The target, an ATP-cone domain-containing protein from Bacillota, had the sequence MNDLTKILFDYFKDNDIDPNKVANIIEDAKINVLDEMFGEEGEWVLKKLGSVESFDKEKIFHSIAQTSDSSGAKMNASDVNIIVEDVLKKMKSIKRNVYPTTEIRGYVEEALKEEGYGKVLEAYKNI

The starting design, a 65-residue minibinder, had the sequence MLEKMKEFAENGFDNAEEYSDIDYEELEELIDEYRELVLSGKATEEEKRVFKAMMKTIFVLLGLL

Here is the predicted structure of the unmutated complex.
Amino acid sequence: MNDLTKILFDYFKDNDIDPNKVANIIEDAKINVLDEMFGEEGEWVLKKLGSVESFDKEKIFHSIAQTSDSSGAKMNASDVNIIVEDVLKKMKSIKRNVYPTTEIRGYVEEALKEEGYGKVLEAYKNI
Amino acid sequence: MLEKMKEFAENGFDNAEEYSDIDYEELEELIDEYRELVLSGKATEEEKRVFKAMMKTIFVLLGLL
């Protein structure tokens, strides 16, 4: 058992943590550790395979525009920018600057729903 | 590029780790072409699957998949 595994096992045992919750607790710890390591120098995206890259709001814009163009209910650039600004507000509302891709996608989906873009929302979820 | 997207469509995306060689602008142009086919109702079932693979691929390049 390596040092980190022993530390985690002892912590979970000493605090009577339900084994079914361990995976989520470790995932949250991973995000928060990366936030401590990267978060003071801007905003970062944690990709599915573990790499971390700088957050770029233009990538969010392009993802919505591409999806919108494909949905049959095309949004103009001004409408897409409103969604992007909504996403940025959601990101600023939390206390960290490292975001898993699934979290950023969730903010996009919430903003599309809140602003009434149901067809674009359906298309976005299917990607 | 198109052959690569056909491979992705047939084999699924679970193991597509080599996205670094994909030219964003070239993919975007292919997406534009296939989008017209899909939205006009003229796309074959194969072309629809290829288009879906293209959209997933561009989301990987955008850091969103």

The site centred on the target helix spanning K59 to S70, flanked by I104, R105, Y124 and I127. From binder helix 2, E28 hydrogen-bonded to target Q66, and R35 to target Q66 and S70. Binder helix 3 laid F51, M55, I58, F59 and L62 along the site, while L64, in the following loop, rested against target I60, I104 and R105. All structures and binding effects described here were computed, and however credible, none was measured.

## Step 1

R35Q, L39Q and L64M together decreased predicted affinity relative to the starting design. Both glutamines found target backbone hydrogen bonds, but binder positions 28 and 35 lost theirs to target Q66, and the methionine gave up target I60.

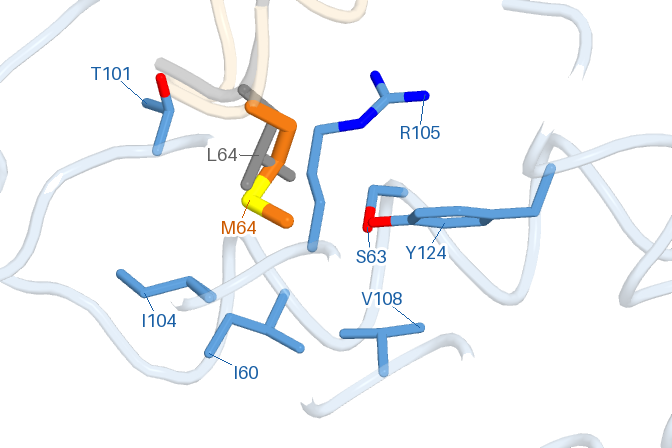
L64M beside target I60, I104 and R105, with the old side chain gray, the new one orange and target residues blue. The close-ups each come from a single predicted structure, whose polar contacts are dashed; some don't hold up in repeat predictions, and the text doesn't count them.

## Step 2

R35K with L39R gave a far poorer predicted binder. Lysine kept the charge but none of the original arginine's hydrogen bonds to target Q66 and S70, suggesting that the branched guanidinium group mattered. The binder's new R39 found no stable partner.

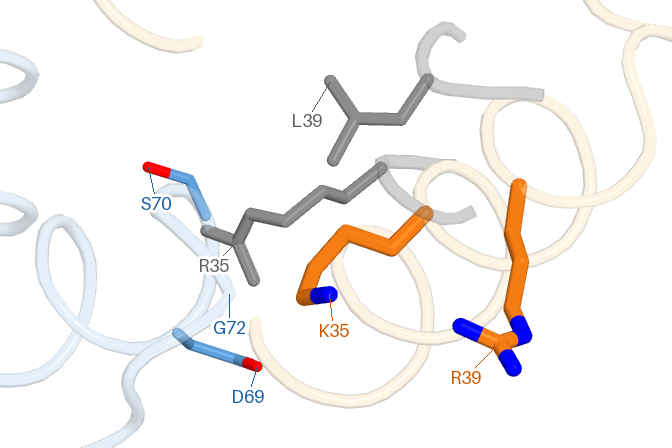
R35K and L39R near target D69, S70 and G72, with the old binder superimposed on the new pose.

## Step 3

After K56Y and L62W, predicted affinity decreased sharply. The tyrosine stayed peripheral. Tryptophan added contact with target Q66, but binder E28 and R35 each lost a hydrogen bond to that residue, perhaps because the bulky ring displaced the helices.

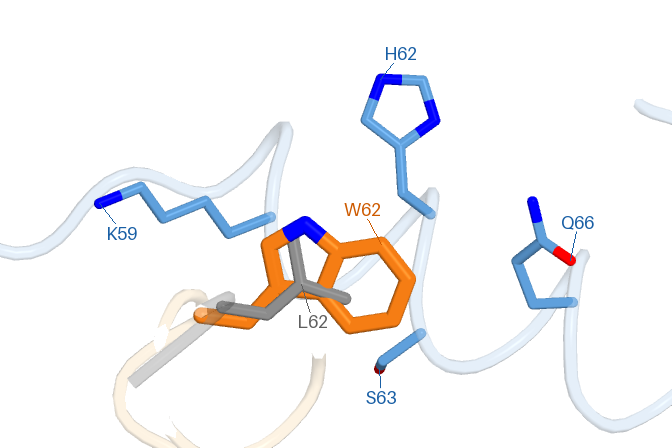
L62W among target K59, H62, S63 and Q66.

## Step 4

The variant carrying R35Q and M55N was a poorer predicted binder. Asparagine traded methionine's packing against target Q66 and I127 for a hydrogen bond to S70, while glutamine bonded to the backbone of target D69. These bonds apparently did not compensate for releasing target Q66.

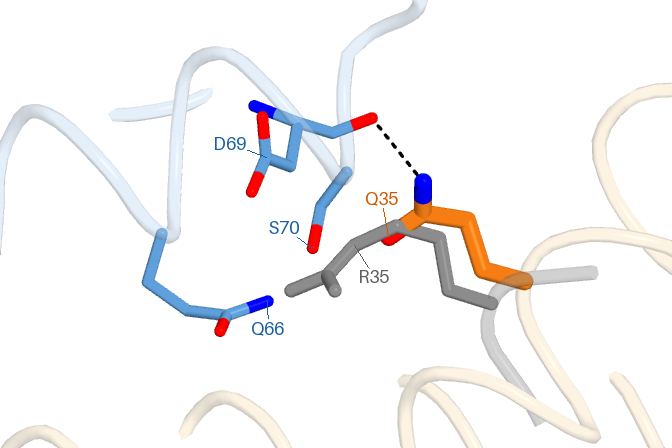
R35Q beside target Q66, D69 and S70.

## Step 5

Combining L39D, V60A and L62K greatly decreased predicted affinity. The complex could not be modelled reliably, leaving no contacts to compare. Repulsion was plausible, since the substitutions would put aspartate near target D69 and lysine near target K59.

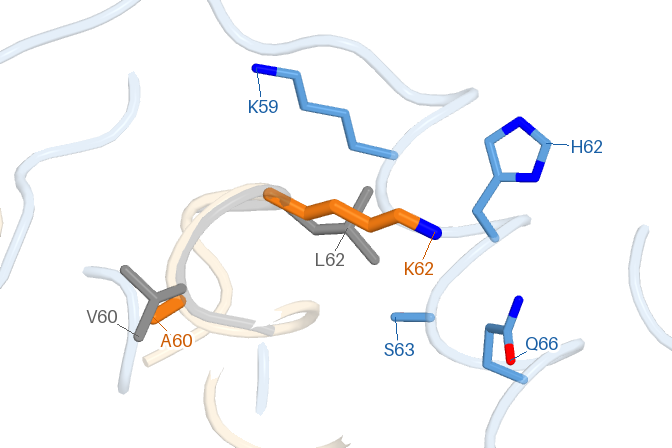
L62K and V60A superimposed on the earlier pose, with target K59, H62, S63 and Q66.

## Step 6

F51H and L64M produced a better predicted binder, which replaced the starting design as the current lead. Histidine hydrogen-bonded to target S70, where phenylalanine had only packed, and binder L39 and M55 gained contact with target G72 and S70, respectively. The new methionine again lost target I60. A polar ring may have suited the serine hydroxyl, although neither substitution was tested alone.

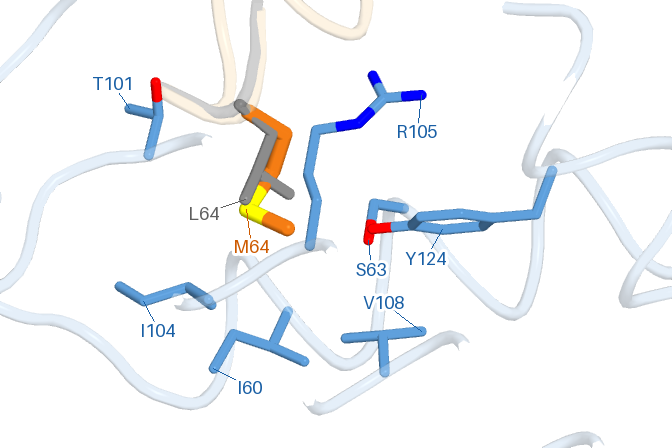
L64M among target I60, S63, I104 and R105.

## Step 7

With K52P, L62F and M64F, predicted affinity decreased steeply. The binder's F62 kept leucine's partners and F64 reached additional ones, but H51 lost its bond to target S70. Proline, lacking a backbone hydrogen-bond donor, may have distorted helix 3.

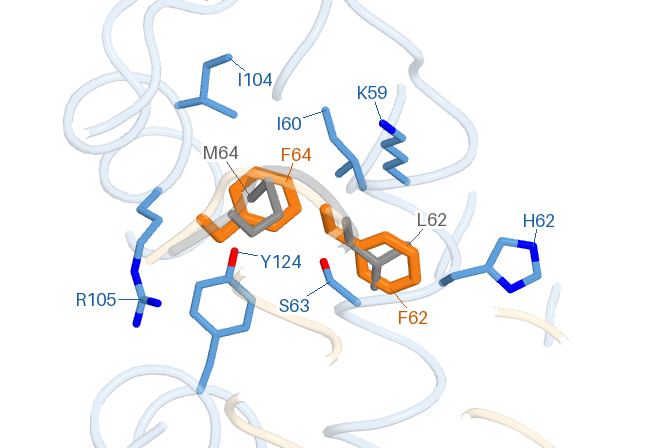
M64F and L62F with target K59, I60, H62 and I104.

## Step 8

Pairing K52P with F59K made a much poorer predicted binder, with no dependable placement on the target. Besides introducing proline, it removed the ring that had lain against target S63, R105, Y124 and I127. Lysine was probably unwelcome beside that arginine.

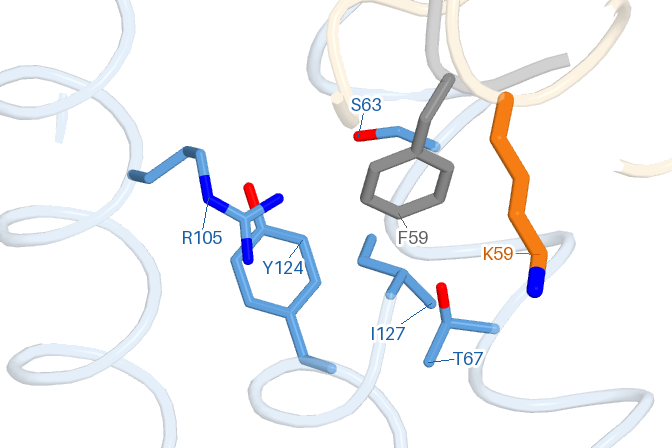
F59K with target S63, R105, Y124 and I127.

## Step 9

K52Q and L62D decreased predicted affinity. Glutamine hydrogen-bonded to the backbone of target N126, and aspartate to target H62. However, position 62 no longer packed against target S63, and binder E28 and I58 released target Q66, losses that seemingly outweighed the new bonds.

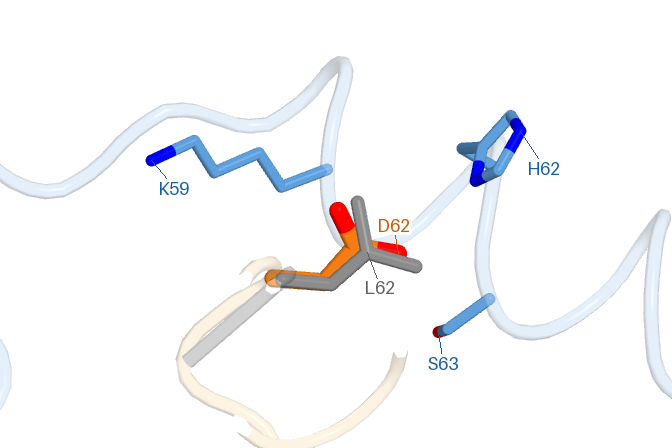
L62D beside target K59, H62 and S63.

## Step 10

G63S and L65A left predicted affinity essentially unchanged and were not retained. Serine turned glancing contacts into hydrogen bonds with target E53 and K59, while alanine remained marginal. The new bonds may only have repaid the cost of displacing water.

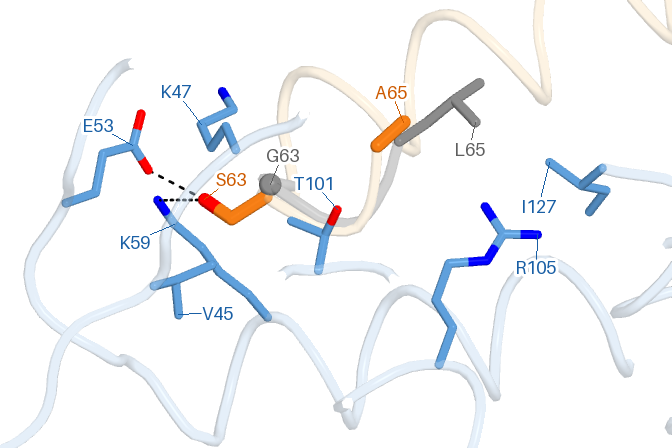
G63S and L65A near target K47, E53, K59 and R105.

## Step 11

T57V and L65D increased predicted affinity, and both entered the current lead. Neither position engaged the target firmly, so the contacts gave no direct explanation, although binder E17 and M64 gained packing against target L49 and I60, respectively. Aspartate may have benefited from the positive charge of nearby target K48 and R105.

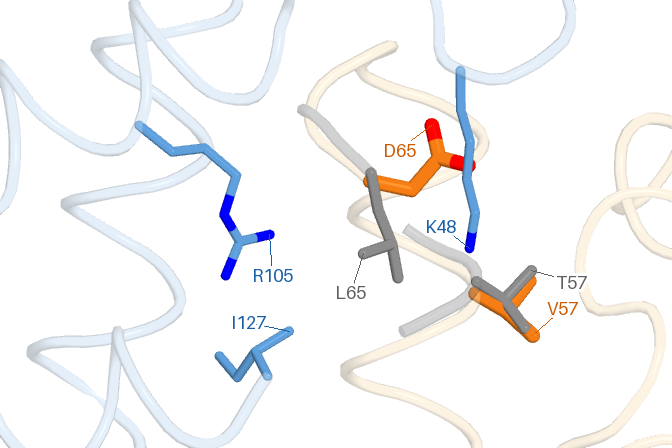
L65D and T57V with target K48, R105 and I127.

## Step 12

Introducing R35E and M64Q yielded a far poorer predicted binder. Glutamate placed a negative charge beside target D69. Glutamine abandoned target I60, I104 and R105 for a patch around E53, as might be expected of a polar side chain at a largely hydrophobic site.

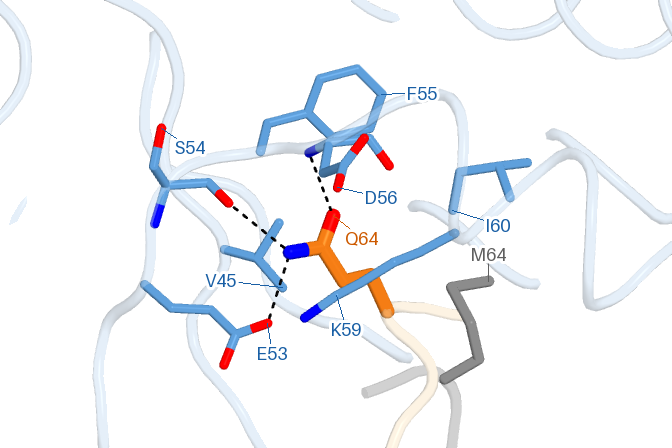
M64Q near target V45, E53, F55 and I60.

## Step 13

E28D, L39M and F59W caused a large decrease in predicted affinity, and no trustworthy complex emerged. Tryptophan may have been too large for phenylalanine's niche, and aspartate too short to reach target Q66.

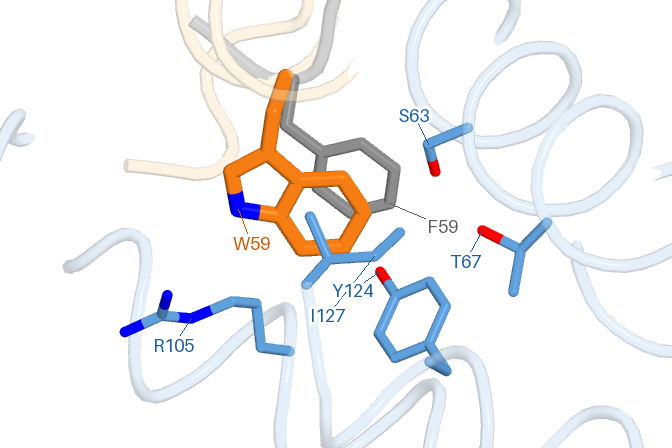
F59W with target S63, R105, Y124 and I127.

## Step 14

The E28H, F59Y and D65N variant was a much poorer predicted binder. The contacts did not explain this well: histidine kept the bond to target Q66, and tyrosine retained phenylalanine's packing while bonding to target S63 and T67. Burying a hydroxyl or removing the terminal aspartate's charge may have been costly.

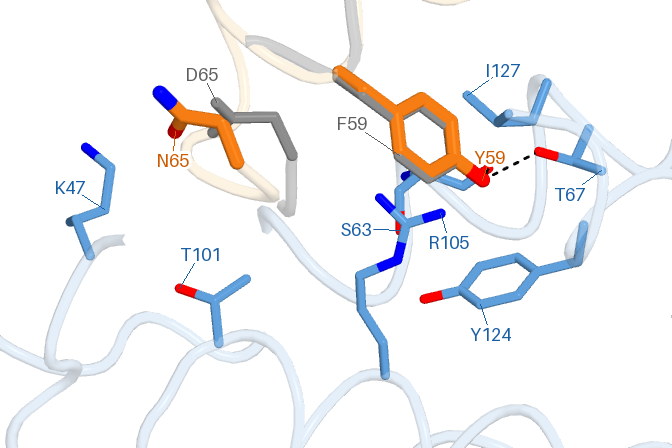
F59Y and D65N with target S63, T67, T101 and R105.

## Step 15

Following E17L and M64W, predicted affinity decreased markedly. Tryptophan kept methionine's packing partners but lost the backbone hydrogen bond to target R105, possibly because its bulk shifted the loop. Binder position 17 also lost contact with target L49.

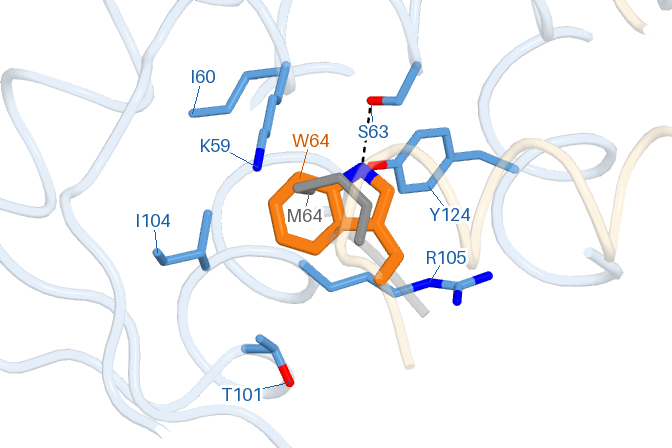
M64W among target I60, S63, I104 and R105.

## Step 16

F59L with D65G resulted in a far poorer predicted binder. Leucine still touched target S63 and I127 but not R105 or Y124, suggesting that spanning this niche required a ring. Glycine also removed the acidic side chain near target K48 and R105.

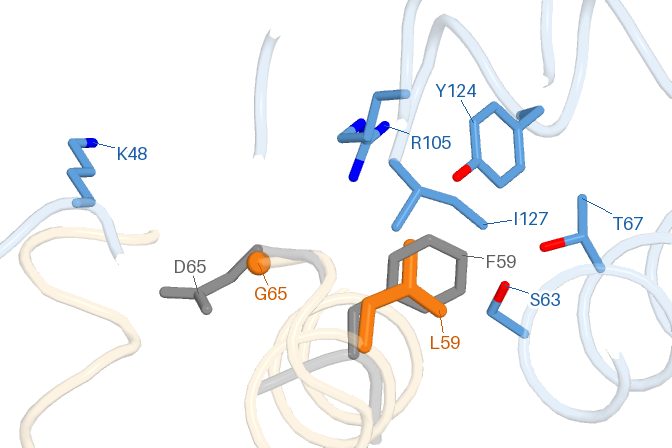
F59L and D65G with target K48, R105, Y124 and I127.

## Step 17

L37K, I58L and M64L increased predicted affinity and were all kept. The binder's L58 preserved packing against target Q66, and L64 held target I60 and R105, while K37 stayed off the interface. Binder R35 regained hydrogen bonds to target Q66 and S70, and D65 formed a salt bridge with target K47. The gain may have reflected better overall seating, but no single substitution could be credited.

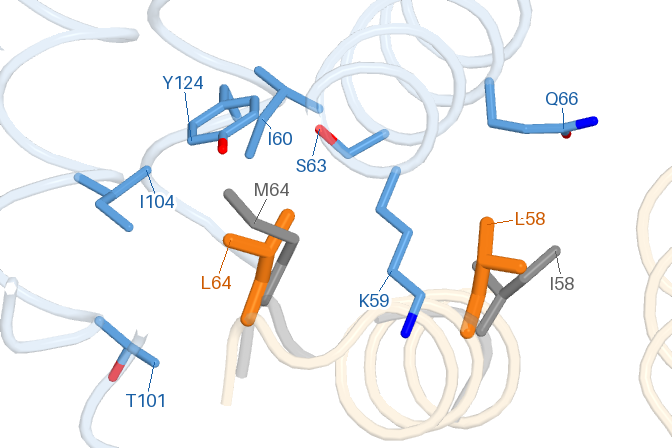
M64L and I58L with target I60, S63, Q66 and I104.

## The resulting design and the site's preferences

The best design carried L37K, F51H, T57V, I58L and L65D and was a far better predicted binder than the starting one. Its sequence was MLEKMKEFAENGFDNAEEYSDIDYEELEELIDEYREKVLSGKATEEEKRVHKAMMKVLFVLLGLD

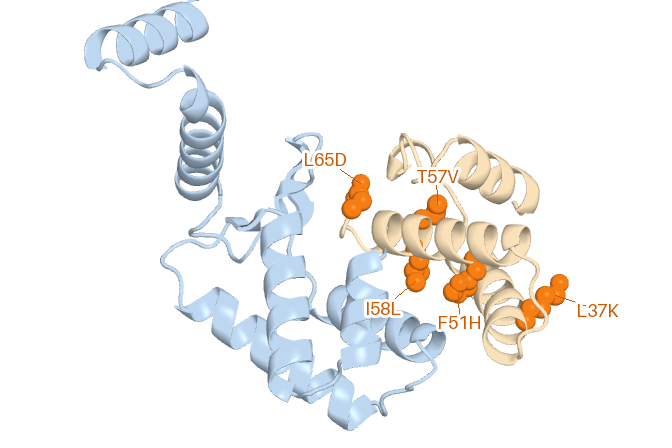
The final complex, with the target pale blue, the binder pale orange and side chains differing from the start as orange spheres.

Because substitutions always came in groups, preferences at single positions remained inferences. The predictions favored a hydrophobic centre of closely fitted binder residues: phenylalanine at 59 against target R105, Y124 and I127, leucine at 62 against target K59, H62 and S63, and leucine or methionine at 64 near target I60, with its backbone bonded to target R105.

Around this centre, they favored enclosing target Q66 with hydrogen bonds from binder E28 and R35 and nonpolar side chains at 55 and 58. Histidine at binder position 51 appeared to suit target S70, and aspartate at 65 the basic patch around target K47. They disfavored variants that replaced binder R35 or F59, put aromatic or strongly polar residues at 62 or 64, introduced proline into helix 3, or brought an acid beside target D69, even when new hydrogen bonds formed.